The binder covers a patch of profilin, an actin-binding protein, formed by the helices near the two ends of its chain and the adjoining loops. The patch mixes aromatic and aliphatic side chains with polar groups.

Target sequence: MSWDSYIDNLVAQTKDASGTAHADKACIIGIDGGAAWTSNGHACALQLQGSEGANIARCFKGKDFSAFMAGGIHVEGTKYQFLREEDGKLVLAKKKEHGSITLQASKTAVVIGHCPEGGQQGNLNKGVAVIAEYLESLGM

The binder is a nanobody, numbered sequentially along its chain, with this starting sequence: EVQLVESGGGLVQPGRSLTLSCAASGFVYSFIGVGWYRQAPGKQRELVAAIIGDKITYADSVKGRFTISRDNAKNSIYLQMNSLRPEDTALYYCAAAEEILAPFYWGQGTQVTVSS

Folding the sequences together gives this model.
């Protein structure tokens, strides 16, 4: 068993009534230091590069999103524009022609999903929330 | 039905060690996740350590002192607690999940009291 099965579940949870999934990639990172819990070997793995995971984790750990507001959110080498933060746990971002990113923290992790251009970020948000809130309910 | 039974708790002096054990009974299962949680008087239950898939997670307050392990052949989950401190005093619960997003099964808890 691995954390990669959570990628499959997240993607499935983003499906609309027609069966179209609105997430194409996802990952889970630890909130302390940003190390990936999911592997890059999964077909739908969102593959954070360099210090991207550490930078994301630091903002969520401190609940200080000023770096996102000033410099965007770098995911797989693409800079997504910060849209908003909610409750110190949820961050939405978007990049024209690349789609959108939703990040949601639990106590120990940050769940990250990508919605391709033309997809519905609302459906992405649902899939990310299912995973993050499950972890939160377990004290993770 | 699956039952989790903790053992190994007790009264110990600060700086000493304890090993908690958790035996799973009922049908033989492959759990996707196992964990130890604790609840001090007047506080909410908190994660101590968990193994989910191939990832092990520890609470910051126990990192470097506690080690979680599992023995699938014995259907058992362990928590090695070294360098115990008075703030580790709590009721310790074993927990396990059979499937992704399933609720955990919980034991009844074993008391650990660290006092000089």
């Amino acid at each position: 068993m691995s954390w990669d099965s959570y990628i499959d579940n997240l993607v499935a949870q983003t499906k609309d009534a027609s069966g179209t999934a609105h997430a194409d990639k996802a990952c889970i990172i630890g909130i302390d230091g940003g190390a990936a819990w999911t592997s890059n070997g999964h077909a739908c793995a969102l593959q954070l590069q360099g210090s991207e995971g550490a930078n994301i984790a630091r903002c969520f750990k401190g609940k200080d999103f000023s770096a996102f507001m000033a410099g965007g959110i770098h995911v797989e080498g693409t800079k997504y524009q910060f849209l908003r933060e909610e409750d110190g746990k949820l961050v939405l971002a978007k990049k024209k022609e690349h789609g959108s990113i939703t990040l949601q923290a639990s106590k120990t992790a940050v769940v990250i999903g990508h919605c391709p251009e033309g997809g519905q970020q609302g459906n992405l948000n649902k899939g990310v929330a299912v995973i993050a809130e499950y972890l939160e309910s377990l004290g993770m | 039905e699956v039952q989790l039974v903790e053992s190994g708790g007790g009264l110990v002096q600060p700086g000493r060690s304890l090993t908690l054990s958790c035996a799973a009974s009922g049908f033989v299962y492959s759990f996707i996740g196992v964990g130890w949680y604790r609840q001090a008087p007047g506080k909410q239950r908190e994660l101590v350590a968990a193994i989910i898939g191939d990832k092990i997670t520890y609470a910051d307050s126990v990192k470097g002192r506690f080690t979680i392990s599992r023995d699938n052949a014995k259907n058992s989950i362990y928590l090695q607690m070294n360098s115990l401190r008075p703030e580790d005093t709590a009721l310790y619960y074993c927990a396990a999940a059979e499937e992704i997003l399933a609720p955990f099964y919980w034991g009844q808890g074993t008391q650990v009291t660290v006092s000089s």

Initially, its CDR2 loop lies against target W3, W37 and M140, while CDR3 reaches from target S5, Y6 and N9 to Y134 and L138. All structures and outcomes here are computed predictions, plausible but untested by experiment. Each design makes substitutions in the running best, which at first is the starting nanobody.

## Design 1: I52D

Binder I52, in CDR2, rests against target W3 and M140, and its backbone hydrogen-bonds to W3. Is predicted binding up, down or flat after I52D?

Down, by a lot. The model cannot place the binder reliably, so the start remains the running best. In this setting, a carboxylate probably pays too much for shedding water beside nonpolar side chains.

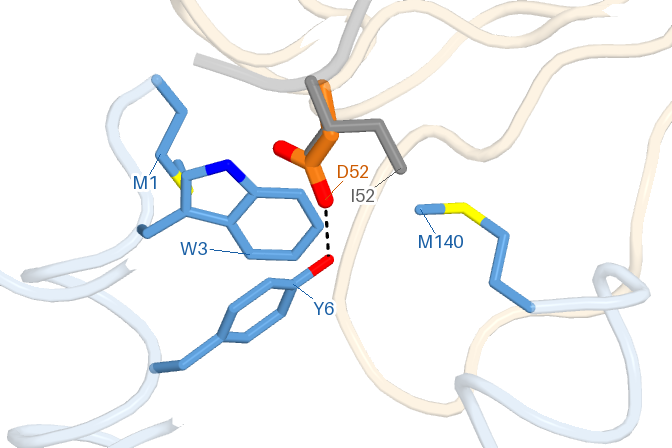
I52D near target M1, W3, Y6 and M140, with the old side chain gray, the new one orange and target residues blue. Dashes in these pictures mark polar contacts in a single prediction; the text follows the consensus of the predictions, so the two can differ.

## Design 2: G53F

Binder G53, also in CDR2, only grazes target M1 and S2. In which direction does G53F push predicted binding?

Sharply upward, and this design becomes the running best. F53 lies against target M1, S2, W3 and Y6. Its ring likely fills space that glycine leaves empty, burying nonpolar surface.

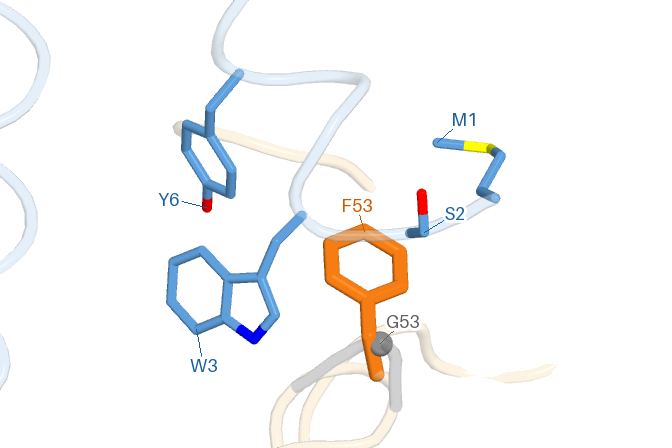
G53F beside target M1, S2, W3 and Y6.

## Design 3: I100V and L101F

In CDR3, binder I100 touches target S5, Y6 and N9, while binder L101 touches target Y6, V130, I131 and Y134. What, is the predicted effect of I100V with L101F on binding?

Negative. The running best stands. V100 reaches target M1 and keeps Y6 but loses S5 and N9, while F101 keeps leucine's partners and adds N9. The shorter valine may cover the helix less well, or the ring may fit awkwardly.

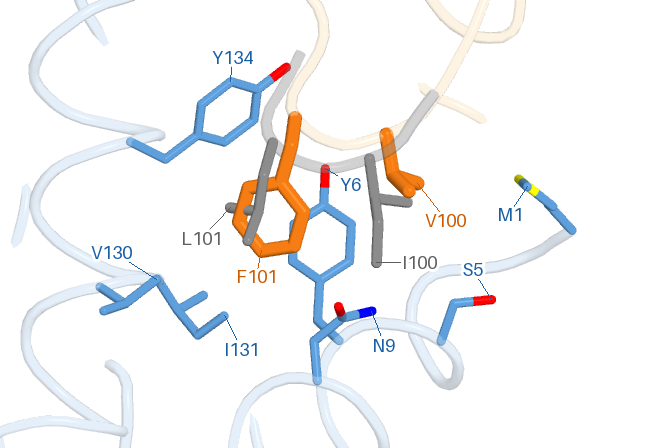
I100V and L101F among target M1, S5, Y6, N9, V130, I131 and Y134.

## Design 4: I100T and L101D

Binder I100 and L101 span both target helices, from Y6 to Y134. What would you expect I100T with L101D to do to binding strength?

Probably weaken it greatly. No dependable bound structure emerges, and neither substitution is kept. Polar side chains, especially a charged one facing target V130 and I131, seem ill suited to this surface.

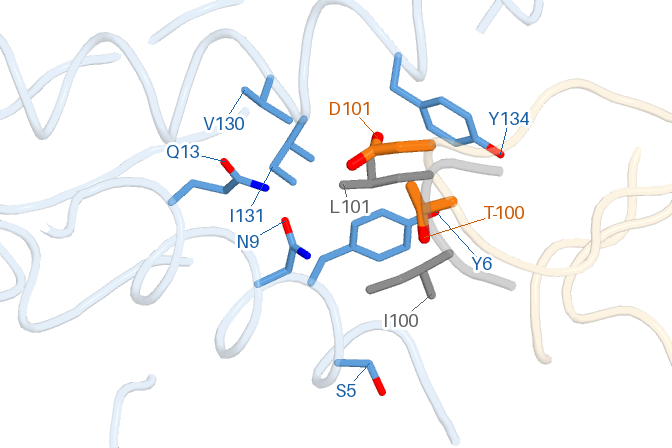
I100T and L101D laid onto the earlier design's pose, near target Y6, N9, V130, I131 and Y134.

## Design 5: I52D and T57S

Binder I52 still meets target W3 and M140, while binder T57, in CDR2, skims target W37, T108 and M140. Do I52D and T57S make a better or a worse binder?

A better one, the model predicts, and the new running best. D52 hydrogen-bonds to target Y6 and touches W3, L138 and M140. S57 hydrogen-bonds to the backbone of target L138 and touches G139 and M140. Binder D54 gains a hydrogen bond to target W3, while binder Y37 and A102 lose theirs to the target.

I52D alone fares badly in the starting nanobody, so context matters. F53, S57 or both may allow a fit in which aspartate finds a polar partner.

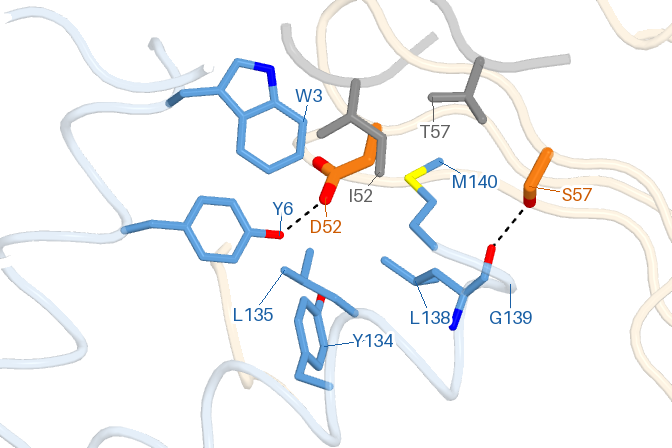
I52D and T57S with target W3, Y6, L138, G139 and M140.

## Design 6: D52N and F53G

Binder D52 hydrogen-bonds to target Y6, and binder F53 covers target M1, S2, W3 and Y6. After D52N with F53G, is modelled binding up, down or flat?

Far down, so both are discarded. N52 retains only target L138 and M140, G53 hardly reaches target M1, and binder S57 loses its hydrogen bond. Design 2 suggests that removing the ring is costly, but asparagine's share is unknown.

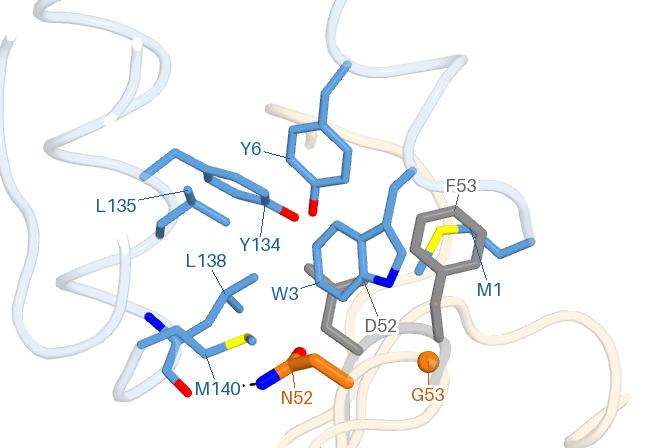
D52N and F53G near target M1, W3, Y6, L138 and M140.

## Design 7: K55L

Binder K55, in CDR2, lies along target W3, W37 and M140. Which way does K55L move computed binding?

Steeply downward, and lysine stays. L55 touches the same target residues, and the only contact lost is between binder A50 and target L138. The contacts do not explain so large a drop.

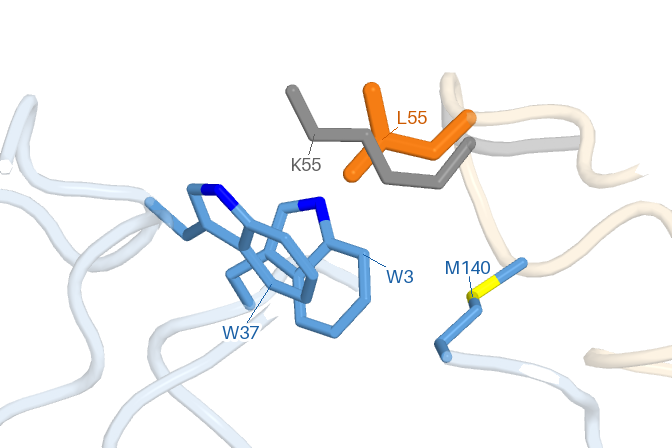
K55L against target W3, W37 and M140.

## Design 8: D52L and I100W

Binder D52 sits among target W3, Y6, L138 and M140, and binder I100 meets target S5, Y6, N9 and Y134. What is the predicted effect of D52L with I100W on binding?

Strongly negative, leaving the running best unchanged. W100 reaches target W3 and hydrogen-bonds to S5, but binder L52 and F53 are out of contact with target Y6, and binder S57 loses its hydrogen bond. Lost polar anchoring, crowding by tryptophan or both could be responsible.

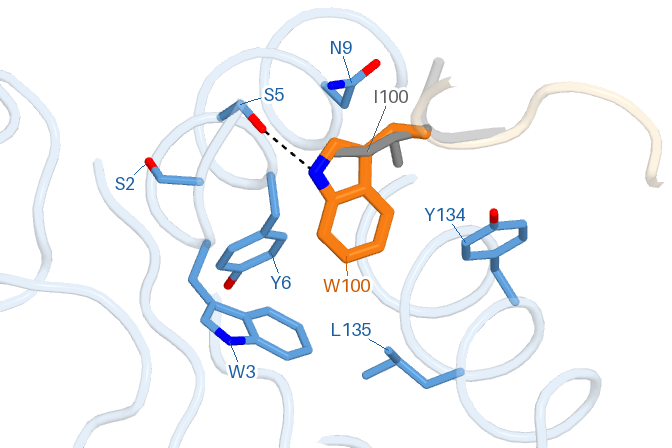
I100W among target W3, S5, Y6, N9 and Y134.

## Design 9: I32V and A102G

Binder I32, in CDR1, brushes target M1, and binder A102, in CDR3, has no lasting target contact. What, if anything, should I32V with A102G do to binding strength?

Probably nothing: the prediction is about the same, and the running best is retained. Neither V32 nor G102 holds a contact with the target, so trimming these side chains likely removes little of use.

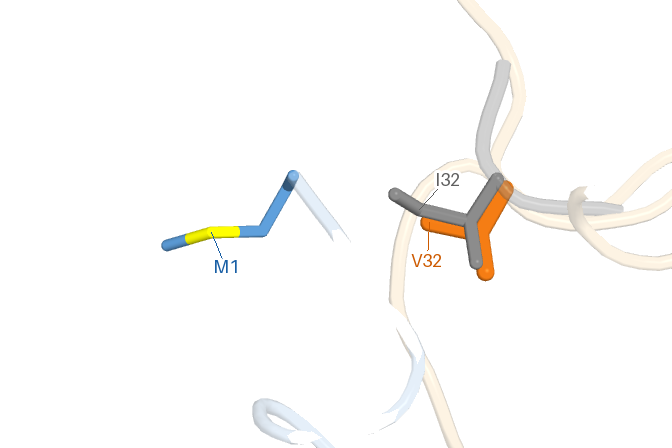
I32V beside target M1.

## Design 10: E99I

Binder E99, in CDR3, makes only glancing contact with target Y134. Does E99I give a better or a worse binder?

A much worse one in the prediction, with no well-defined placement on profilin, so E99 stays. Its slight contact does not account for this. Glutamate may support the loop's shape or suit a position exposed to water.

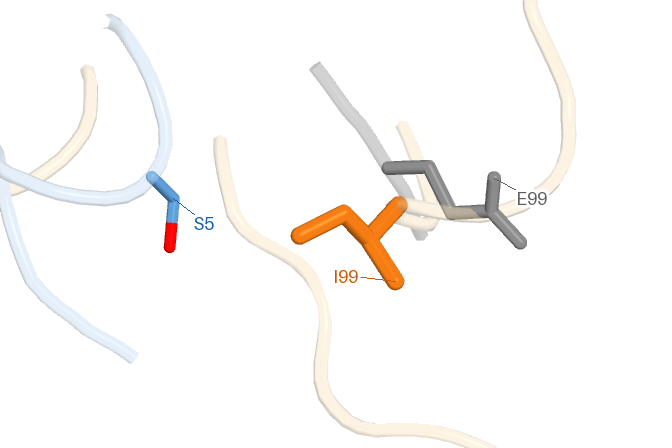
E99I laid onto the earlier design's pose, with target S5.

## Design 11: D54L and I100W

Binder D54, in CDR2, hydrogen-bonds to target W3, and binder I100 rests on target S5, Y6, N9 and Y134. Up, down or flat: where is predicted binding after D54L with I100W?

Well down, and the pair is dropped. The model finds no convincing complex. Leucine cannot make aspartate's side-chain hydrogen bond and tryptophan may be too bulky, but their effects cannot be separated.

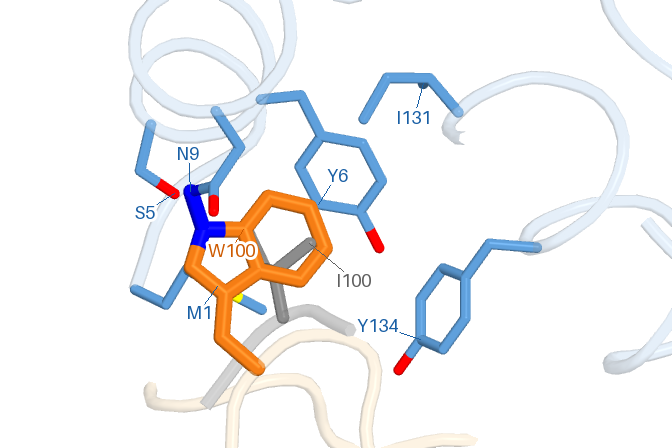
I100W near target S5, Y6, N9, I131 and Y134.

## Design 12: I32V and G33V

In CDR1, binder I32 just reaches target M1, and binder G33 has no consistent target partner. In which direction do I32V and G33V push modelled binding?

Strongly upward, giving a new running best. V32 settles against target M1 and V33 against target L138. Binder L101 gives up target Q13 and I131 but gains N9 and, through its own backbone, a hydrogen bond to Y134. Since I32V brings no evident gain in design 9, nonpolar packing by V33 is the likelier cause, though it is not tested alone.

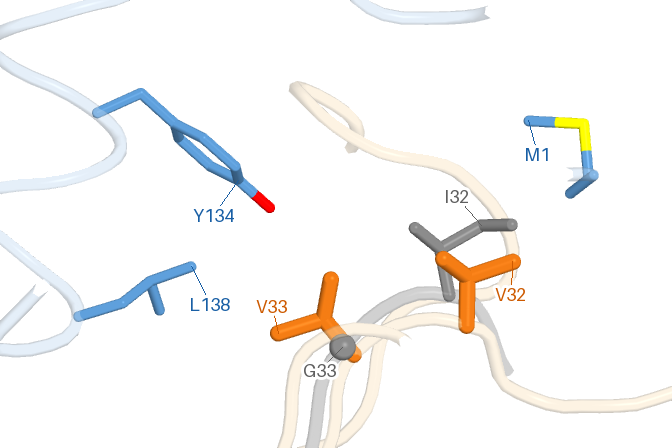
I32V and G33V with target M1, Y134 and L138.

## Design 13: S57Y and F104M

Binder S57 hydrogen-bonds to the backbone of target L138, a residue that binder F104, in CDR3, lightly touches. What is the computed effect of S57Y with F104M on binding?

Very negative, so neither is carried forward. M104 meets target L138, while Y57 touches target T108 and M140 without serine's hydrogen bond. Binder Y37 regains its bond to the target backbone, but binder D54 loses its bond to target W3. The large tyrosine may displace CDR2.

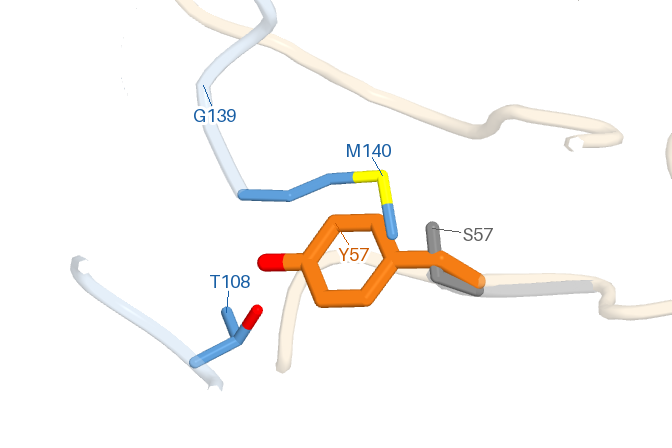
S57Y near target T108, G139 and M140, with the old binder laid onto the new pose.

## Design 14: D52G and F104L

Binder D52 bonds to target Y6 and touches W3, L138 and M140, while binder F104 skims target L138. What would you expect D52G with F104L to do to binding?

Probably weaken it, and the running best holds. L104 contacts target L138, but G52 offers only a backbone hydrogen bond to target W3, and binder S57 loses its bond. The lost CDR2 interactions plausibly outweigh anything leucine adds.

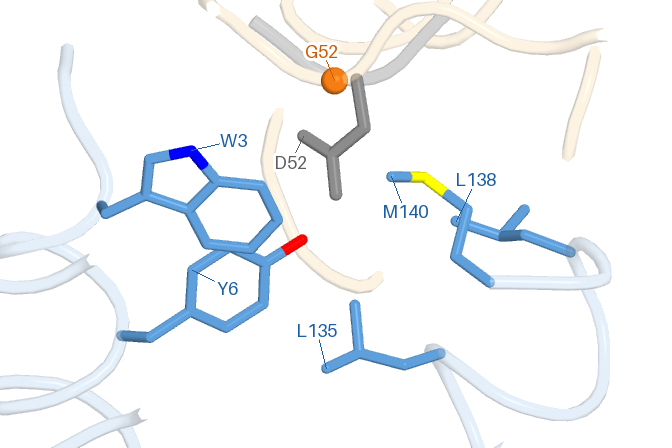
D52G among target W3, Y6, L135, L138 and M140.

## Design 15: F53H and L101V

Binder F53 covers target M1, S2, W3 and Y6, and binder L101 meets target N9, V130 and Y134. Do F53H and L101V make a better or a worse binder?

Neither: predicted binding stays comparable, and the running best is kept. H53 loses target Y6 but hydrogen-bonds to the backbone of M1 and S2. V101 loses only target V130. Histidine preserves a flat ring, and its new bonds may offset the reduced packing.

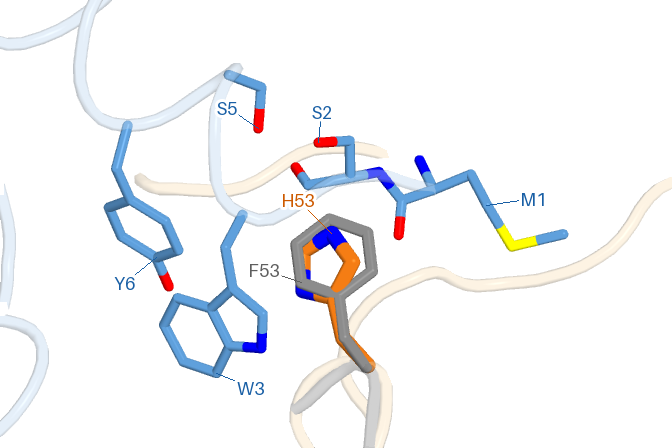
F53H beside target M1, S2, W3, S5 and Y6.

## Design 16: I100S

Binder I100 lies on target S5, Y6 and N9. Is computed binding up, down or flat after I100S?

Down heavily, so isoleucine stays. S100 touches only target Y6, which binder F53 no longer reaches. Serine is probably too small and polar to cover this stretch of helix.

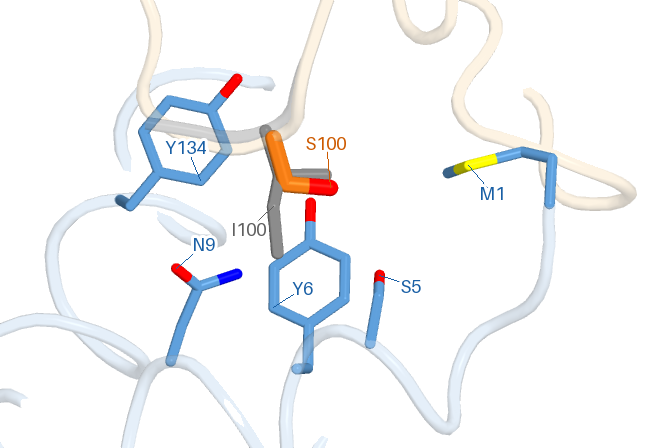
I100S near target M1, S5, Y6, N9 and Y134.

## Design 17: D54F and I100W

Binder D54 hydrogen-bonds to target W3, and binder I100 contacts target S5, Y6 and N9. Which way do D54F and I100W push predicted binding?

Far downward, with no trustworthy bound arrangement, and the running best is unchanged. As in design 11, a lost hydrogen bond, excess bulk or both may be the cause.

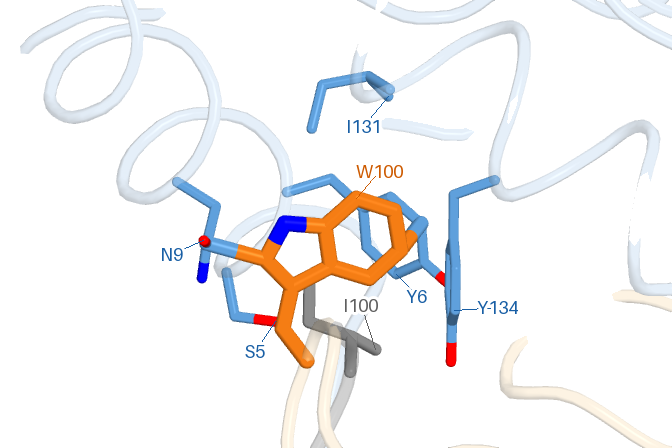
I100W with target S5, Y6, N9, I131 and Y134.

## What the predictions favor

Design 12 is the best overall and is predicted to bind far better than the start. It carries I32V, G33V, I52D, G53F and T57S.

Final sequence: EVQLVESGGGLVQPGRSLTLSCAASGFVYSFVVVGWYRQAPGKQRELVAAIDFDKISYADSVKGRFTISRDNAKNSIYLQMNSLRPEDTALYYCAAAEEILAPFYWGQGTQVTVSS

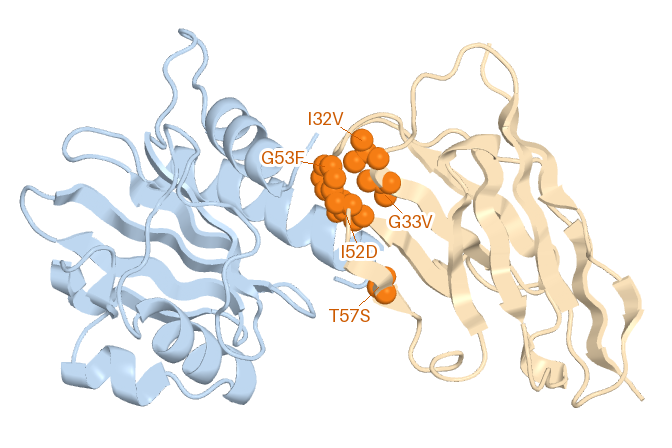
The whole final complex, with profilin pale blue, the binder pale orange and side chains that differ from the start as orange spheres.

Against profilin's N-terminal residues, the predictions favor a ring at binder position 53. Phenylalanine has the clearest support, and histidine is comparable when paired with V101. Around that ring they favor small hydrogen-bonding residues: binder D52 for target Y6, binder D54 for target W3, and binder S57 for the backbone of target L138. These preferences come from paired substitutions, and D52 is favored only in designs that also carry F53 and S57.

Along the helices, the predictions favor medium-sized aliphatic side chains: binder I100 on target S5, Y6 and N9, binder L101 by target V130 and Y134, and binder V33 on target L138.

They argue against glycine at binder position 53, serine at 100, and the nonpolar replacements K55L and E99I, even though E99 scarcely meets the target. Tryptophan at 100, aspartate at 101, tyrosine at 57 and nonpolar residues at 54 also look best avoided, although each appears only alongside another substitution.